Designing a minibinder for a PadR regulator domain

The target is the transcription regulator PadR N-terminal domain-containing protein from Chloroflexota.

Target sequence: MSRWHARHRGRHGGGVRPRRIRRFIEPALLLLLHRNPAHGYALAQGLEGLGLGAYPIDVSAIYRILYDLEARGMLVSGQDAEQSSGPPRRVYQLTEMGDIHLQAWVEELRETDRLLHRFLDAYDAHQKQHEAEDSTEANPNDQQNSEEGEKER

Starting sequence of the 91-residue binder: MARTQRITVDAPSVELDGDSGRVSVTSEEARRMSPAQRRRLGRLMLAAVAEEQGVDVRTISPGMLAAMRRVLVRRFINGLPVASLEVTPDA

Folding the sequences together gives this model.
């Protein structure tokens, strides 16, 4: 009875990309609340507008993150009975500490973005070098004038 | 160019040579601080904000705490609001 042979789990499942996107949910919620206080429904729609809608996002995960953020003092919430045409809805609002937390997230994301751009630029330059070498260097002056650093691709 | 401003925060007496448990710094002075001095200022500023906001910093990862401290110092240096901390124009 050997069921340990197969690699049924781990990095072969292809589900790693949804996990990477889920790491952006917290800063995305903070950003949306930095714009204005909002109900959970508006926040879920706002995540789609930030491009996170391409990946299934469990609504319960959104509320779990909101609960955790509130418990840590990054946001506060209250009932909005005046604007409700049905059951009172919970309105979330960013605290001063939450604003600082958002800015810390932005700093980390900007550093990641710089590293990604540097890597992609290095790859593109490497690919241009290989393409020039494969074309047999019949015209060295063309390589001298090559468009190194162009990032149209 | 950011406005010059002054902040006064409580600090443990062991971190001061003076008689008070308070540190008073202008944004211009903070701009000239070494990295170690800025890290110390950031710890004092975040501790003060967390105390006023009732935030338990133990619920925040060490890496995020360090980043939040850097944000506070940067906002102070640039004349931006620094949460509920006492900030006055430098006369």
């Amino acid at each position: 009875m050997s069921r340990w042979h197969a690699r049924h789990r781990g990095r072969h499942g292809g589900g790693v990309r949804p996990r990477r996107i889920r790491r952006f949910i917290e800063p995305a919620l903070l950003l949306l609340l930095h714009r204005n206080p909002a109900h959970g429904y508006a926040l879920a729609q706002g995540l789609e507008g930030l491009g996170l809608g391409a990946y299934p996002i469990d609504v319960s995960a959104i509320y779990r993150i909101l609960y955790d953020l509130e418990a840590r003092g990054m946001l506060v919430s209250g009932q909005d009975a005046e604007q409700s045409s049905g059951p009172p809805r919970r309105v979330y609002q960013l605290t001063e500490m939450g604003d600082i937390h958002l800015q810390a997230w932005v700093e980390e994301l900007r550093e990641t973005d710089r590293l990604l751009h540097r890597f992609l630029d290095a790859y593109d330059a490497h690919q241009k070098q290989h393409e020039a070498e494969d074309s047999t260097e019949a015209n060295p002056n063309d390589q001298q004038n090559s468009e190194e650093g162009e990032k149209e691709r | 160019m950011a406005r010059t401003q002054r902040i006064t925060v409580d600090a443990p007496s062991v971190e001061l040579d003076g008689d008070s448990g308070r540190v008073s710094v202008t944004s211009e002075e903070a701009r000239r601080m070494s990295p170690a001095q800025r890290r110390r200022l950031g710890r004092l500023m975040l501790a003060a904000v967390a105390e006023e906001q009732g935030v338990d910093v133990r619920t925040i990862s060490p890496g995020m705490l360090a980043a939040m401290r850097r944000v506070l110092v940067r906002r102070f240096i640039n004349g931006l609001p620094v949460a509920s901390l006492e900030v006055t124009p430098d006369a």

All structures and outcomes described here are model predictions rather than experimental results.

Q: In trial 1, should A to G at position 83 be considered a downgrade from the starting design?

A: No, it is a predicted upgrade and becomes the current lead. The binder's A83 sits in a loop and rests against target E96. Glycine hardly reaches that residue, but V49 in binder helix 2 now packs against it. Removing the methyl group may let the loop and helix settle more comfortably around E96.

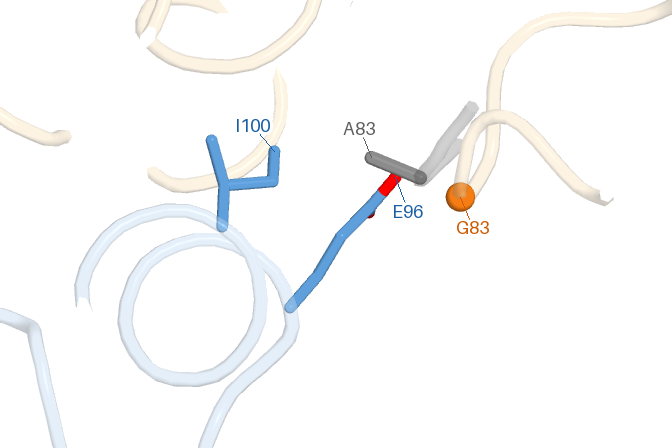
A to G at position 83 near target E96 and I100, with the old side chain in gray, the new in orange and target residues in blue. Each close-up shows one of several predicted models, with close polar atoms joined by dashes; the text follows the consensus of the predictions, so the two can differ.

Q: Does Q to R at position 53 weaken the interaction with the target?

A: Yes, the modelled interaction weakens, so Q53 stays. This helix 2 glutamine hydrogen-bonds to target E96 and lies against target M97. Arginine keeps the M97 contact and forms a salt bridge with E96, but binder V49 loses its packing on E96. The longer side chain may disturb the local fit more than the charge pair can repay.

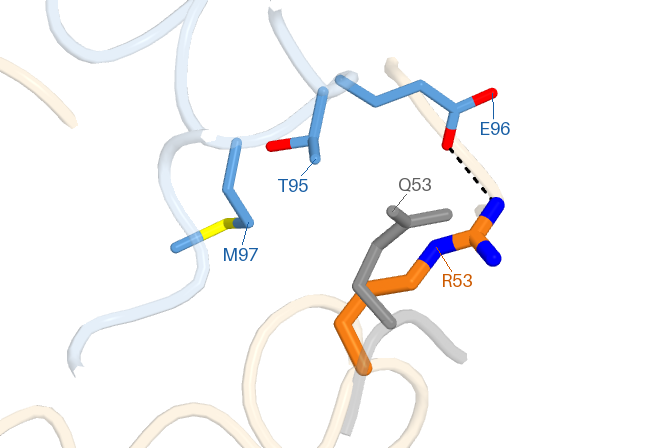
Q to R at position 53, with target T95, E96 and M97.

Q: Does A to G at position 67, together with M to F at position 68, compromise recognition of the target?

A: Yes, predicted recognition is badly compromised, and the pair is dropped. Both positions lie in binder helix 3, where A67 touches target A104 and M68 nestles against target M97, I100 and H101. The variant has no reliable bound arrangement to inspect. Glycine can destabilize a helix, and a rigid ring may not fit where flexible methionine does, so either mutation could be responsible.

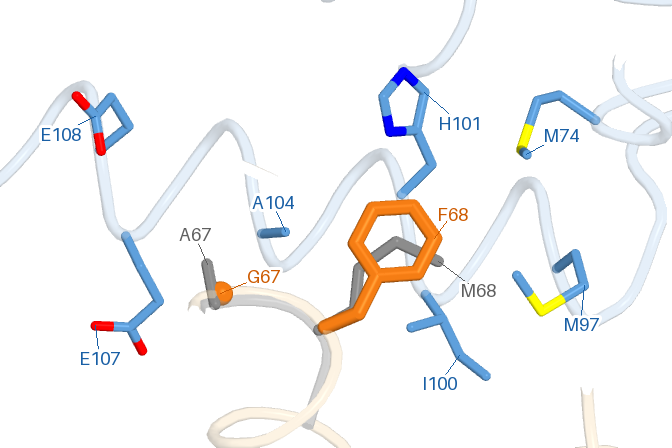
A to G at position 67 and M to F at position 68, with target residues including M97, I100, H101 and A104.

Q: How do L to I at position 46 and M to V at position 64 look for binding?

A: Very poor: computed binding deteriorates sharply, and neither is kept. In the current lead, helix 2's L46 contacts target M97, while helix 3's M64 spans target H101, A104 and W105. The variant cannot be placed on the target with confidence. Both replacements branch close to the backbone, which tends to suit helices less well, and valine lacks methionine's reach. Their separate effects are unknown.

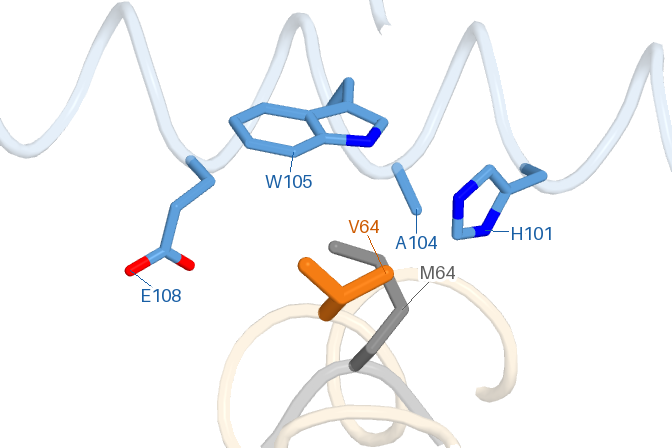
M to V at position 64, with target H101, A104, W105 and E108.

Q: How would R to Y at position 70, with S to N at position 84, change the binder's engagement with the target?

A: They weaken predicted engagement, so the current lead stands. Helix 3's R70 forms a salt bridge with target E107, which neutral tyrosine only grazes. In the loop, S84 hydrogen-bonds to target E96 through both backbone and side chain. Asparagine keeps the backbone bond but otherwise just leans on E96, and binder V49 loses its E96 contact. Lost polar pairing at either site could contribute.

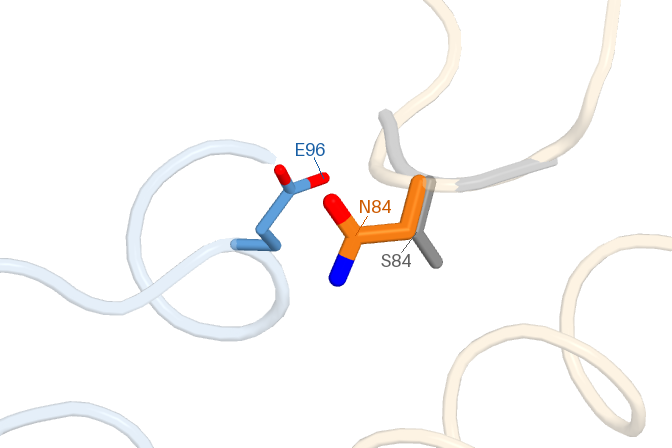
S to N at position 84, with target E96.

Q: Plainly, do Q to E at position 53 and T to S at position 59 help or harm binding?

A: They harm it in the prediction and are set aside. Glutamate gives up the glutamine's hydrogen bond to target E96 and bonds to the backbone of target M97 instead, while binder V49 again loses E96. At loop position 59, serine touches target R72 as threonine does. A negative charge beside E96 is a plausible cause, though the trial does not isolate it.

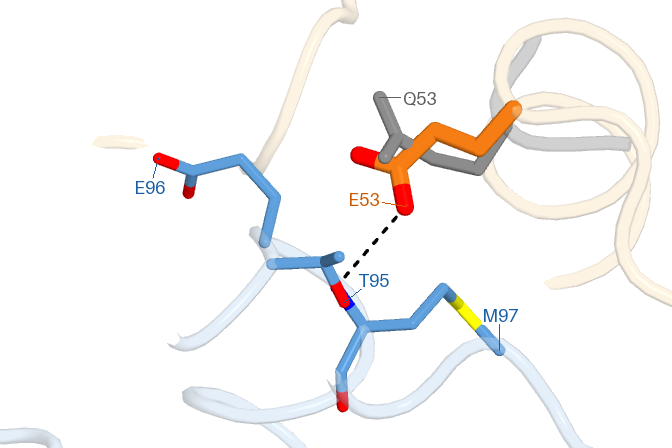
Q to E at position 53, with target T95, E96 and M97.

Q: Should S to R at position 84 be considered a downgrade from the current lead?

A: Yes, it is a predicted downgrade and is not kept. Arginine touches target E96 without forming a salt bridge, and serine's hydrogen bonds disappear. The binder also loses V49's packing on E96 and Q53's hydrogen bond to it. A bulky residue here seems to disrupt the fit despite its complementary charge.

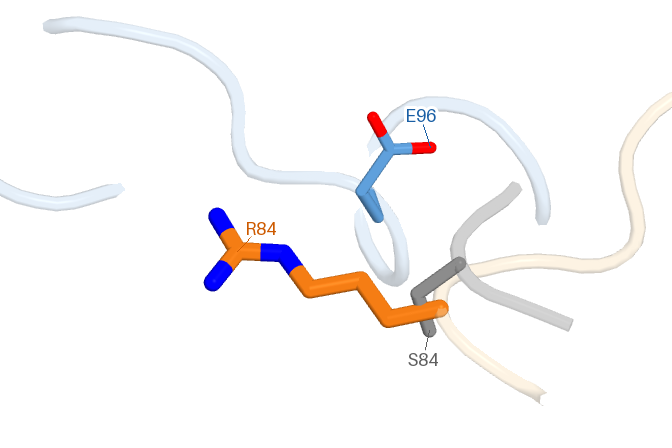
S to R at position 84, with target E96.

Q: Does R to E at position 75 weaken the interaction?

A: Yes, the computed interaction is far weaker, so R75 stays. Both side chains hydrogen-bond from helix 3 to target Q103, so the contacts alone do not explain the drop. However, R75 forms a salt bridge with target D99 in the starting design, which suggests that glutamate faces repulsion from a nearby acid.

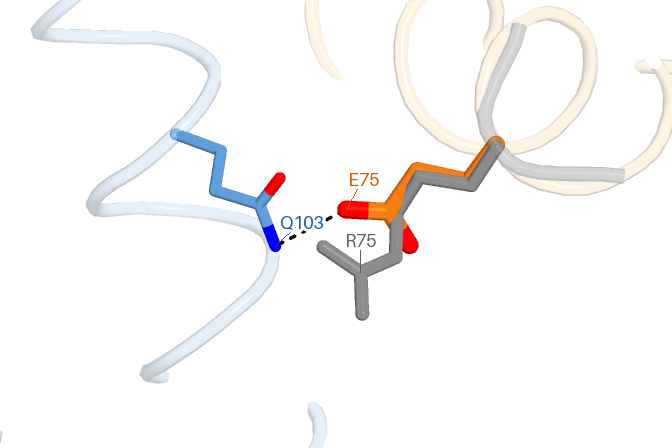
R to E at position 75, with target Q103.

Q: Does G to R at position 63, together with L to E at position 80, compromise recognition?

A: No, predicted recognition improves, and the current lead now includes both. Helix 3's G63 scarcely reaches target E108, whereas arginine lies against it and forms a salt bridge. Loop position 80 makes no lasting target contact with either side chain. The new charge pair is an attractive explanation, but an indirect contribution from E80 cannot be excluded.

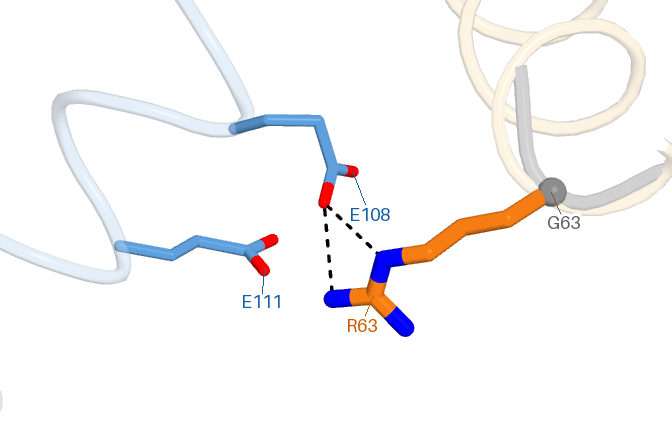
G to R at position 63, with target E108 and E111.

Q: How does S to P at position 84 look for binding?

A: Very poor: modelled binding falls steeply, and the current lead keeps serine. Proline has neither a hydroxyl nor a backbone NH, and it only brushes target E96 where serine hydrogen-bonds. Binder V49 loses target E96, A50 loses target M97, and R75 loses its bond to target Q103. In this setting, the rigid ring may shift the binder's seating.

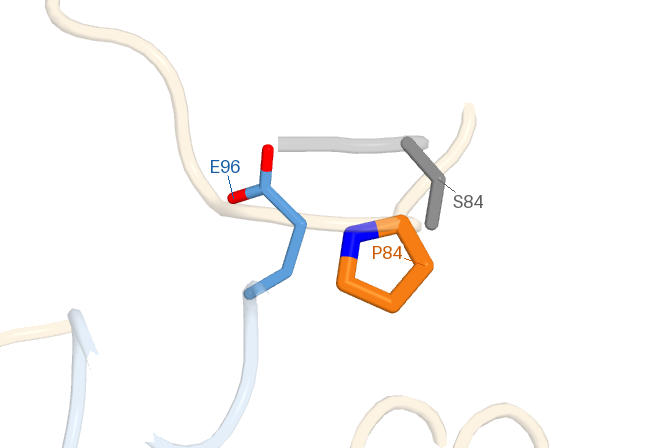
S to P at position 84, with target E96.

Q: How would V to A at position 49, combined with S to P at position 84, change engagement?

A: They strengthen predicted engagement, and both enter the current lead. V49 packs against target E96 and M97, while the smaller alanine just skims M97. Proline again gives up serine's hydrogen bonds, but now sits against E96. Binder R75 gains contact with target I100, although binder L46, A50 and M68 lose contact with M97.

Since proline alone fares so badly in the previous trial, its effect depends on position 49. Perhaps alanine makes room for a different fit around E96. Alanine is not tested alone.

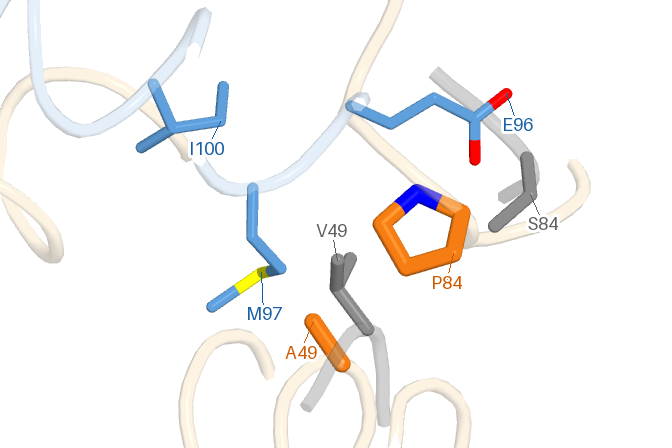
V to A at position 49 and S to P at position 84, with target E96, M97 and I100.

Q: Does E to Q at position 52 help or harm binding?

A: Neither, really: predicted binding is about the same, and E52 stays. Neither side chain at this helix 2 position holds a contact with the target, which probably explains why removing the charge matters so little.

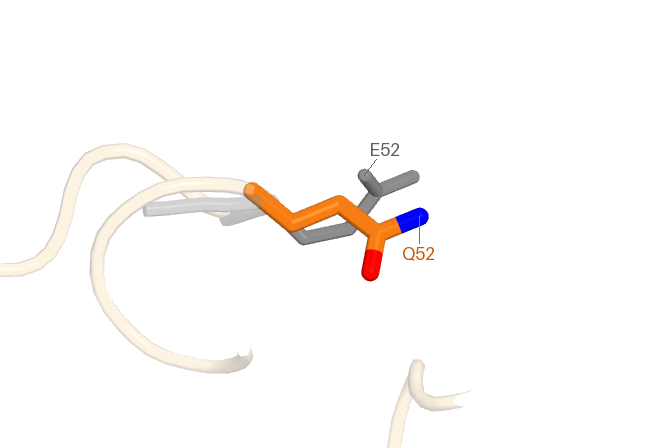
E to Q at position 52, with no target residue close enough to draw.

Q: Should V to K at position 55, with R to F at position 63, be considered a downgrade from the current lead?

A: Yes, the pair is a predicted downgrade and is dropped. Loop residue V55 contacts target G73 and M97. Lysine keeps G73 but trades M97 for target R72, another positive residue. Phenylalanine still touches target E108 but cannot form a salt bridge.

Elsewhere, binder I60 moves from target M74 to R72 and H101, and A49 gains M97, while T59 loses R72 and R70 loses its bridge to target E107. Poorer charge matching at either mutated site may contribute.

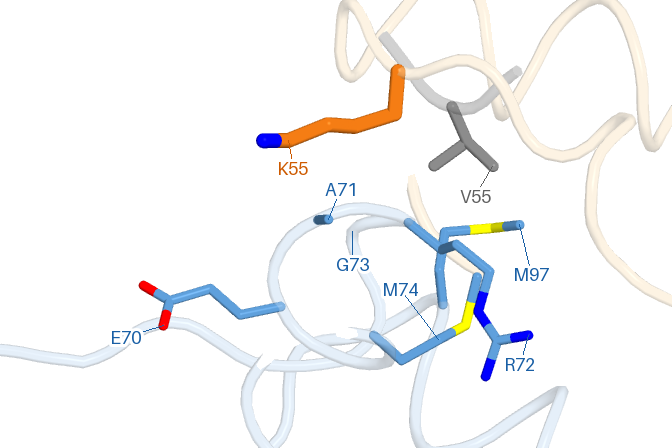
V to K at position 55, with target residues including R72, G73, M74 and M97.

Q: Does R to E at position 75, with P to E at position 84, weaken the interaction?

A: Yes, the predicted interaction weakens greatly, and neither is kept. In the current lead, R75 forms a salt bridge with target D99, packs against target I100 and Q103, and hydrogen-bonds to Q103. Glutamate retains only the hydrogen bond. E84 restores a backbone bond to target E96 but brings a like charge close to it.

Binder R74 also loses its bond to Q103, while L46 and M68 regain target M97. Repulsion is plausible at both mutated sites, and trial 8 implicates position 75 on its own.

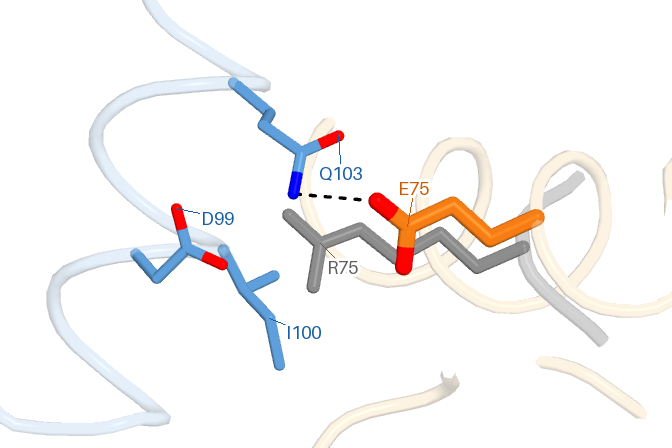
R to E at position 75, with target D99, I100 and Q103.

Q: Does Q to E at position 53, together with R to G at position 63, compromise recognition?

A: Yes, modelled recognition suffers, and the current lead is unchanged. Glutamate keeps the glutamine's contact with target M97 and adds a hydrogen bond to its backbone, but places an acid near target E96. Glycine gives up both the packing and the salt bridge with target E108. The outcome fits a useful role for R63 without separating the two mutations.

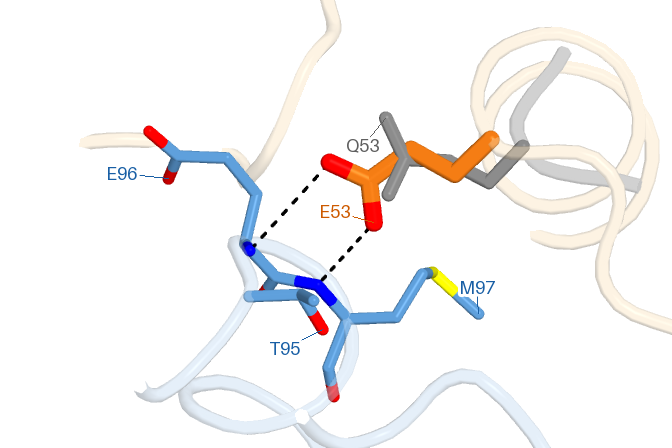
Q to E at position 53, with target T95, E96 and M97.

The best design overall comes from trial 11 and carries A49, R63, E80, G83 and P84. It is predicted to bind far better than the starting design, with a confidently modelled interface.

Final sequence: MARTQRITVDAPSVELDGDSGRVSVTSEEARRMSPAQRRRLGRLMLAAAAEEQGVDVRTISPRMLAAMRRVLVRRFINGEPVGPLEVTPDA

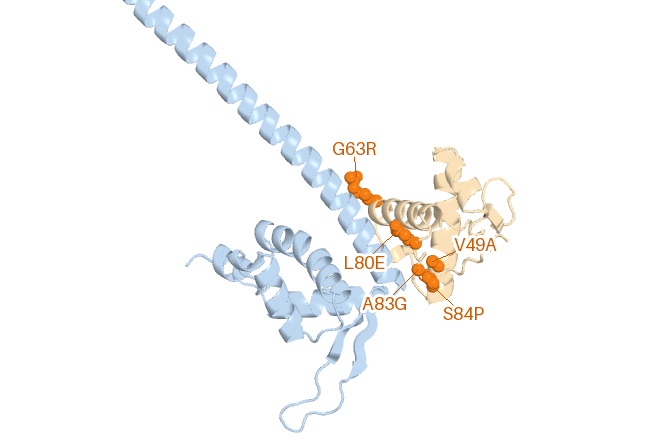
The final complex, with the target in pale blue, the binder in pale orange and side chains that differ from the start as orange spheres.

The predictions favor a binder whose helix 3 lays a nonpolar face along the target helix. Binder M64, A67, M68, V71 and L72 together cover target I100, H101, A104 and W105. Flexible methionines and a small alanine appear well suited here, since both paired trials that alter them fare very badly. Binder V55, T59 and I60 extend the packing to target R72, G73, M74 and M97.

Around that face, the predictions favor positive side chains. Binder R63 pairs with target E108, R70 with E107 and E108, and R75 with D99, while R74 hydrogen-bonds to Q103. The evidence is clearest at position 75, where an acid should be avoided.

Near target E96, fit appears to matter more than opposite charge. The predictions favor neutral glutamine at binder position 53 and glycine at 83, and they disfavor arginine at 53 or 84. Every variant with glutamate at either of those two positions also fares worse, though always alongside another mutation. At position 84, they favor serine when position 49 is valine and proline only with alanine at 49, so these positions are best chosen together.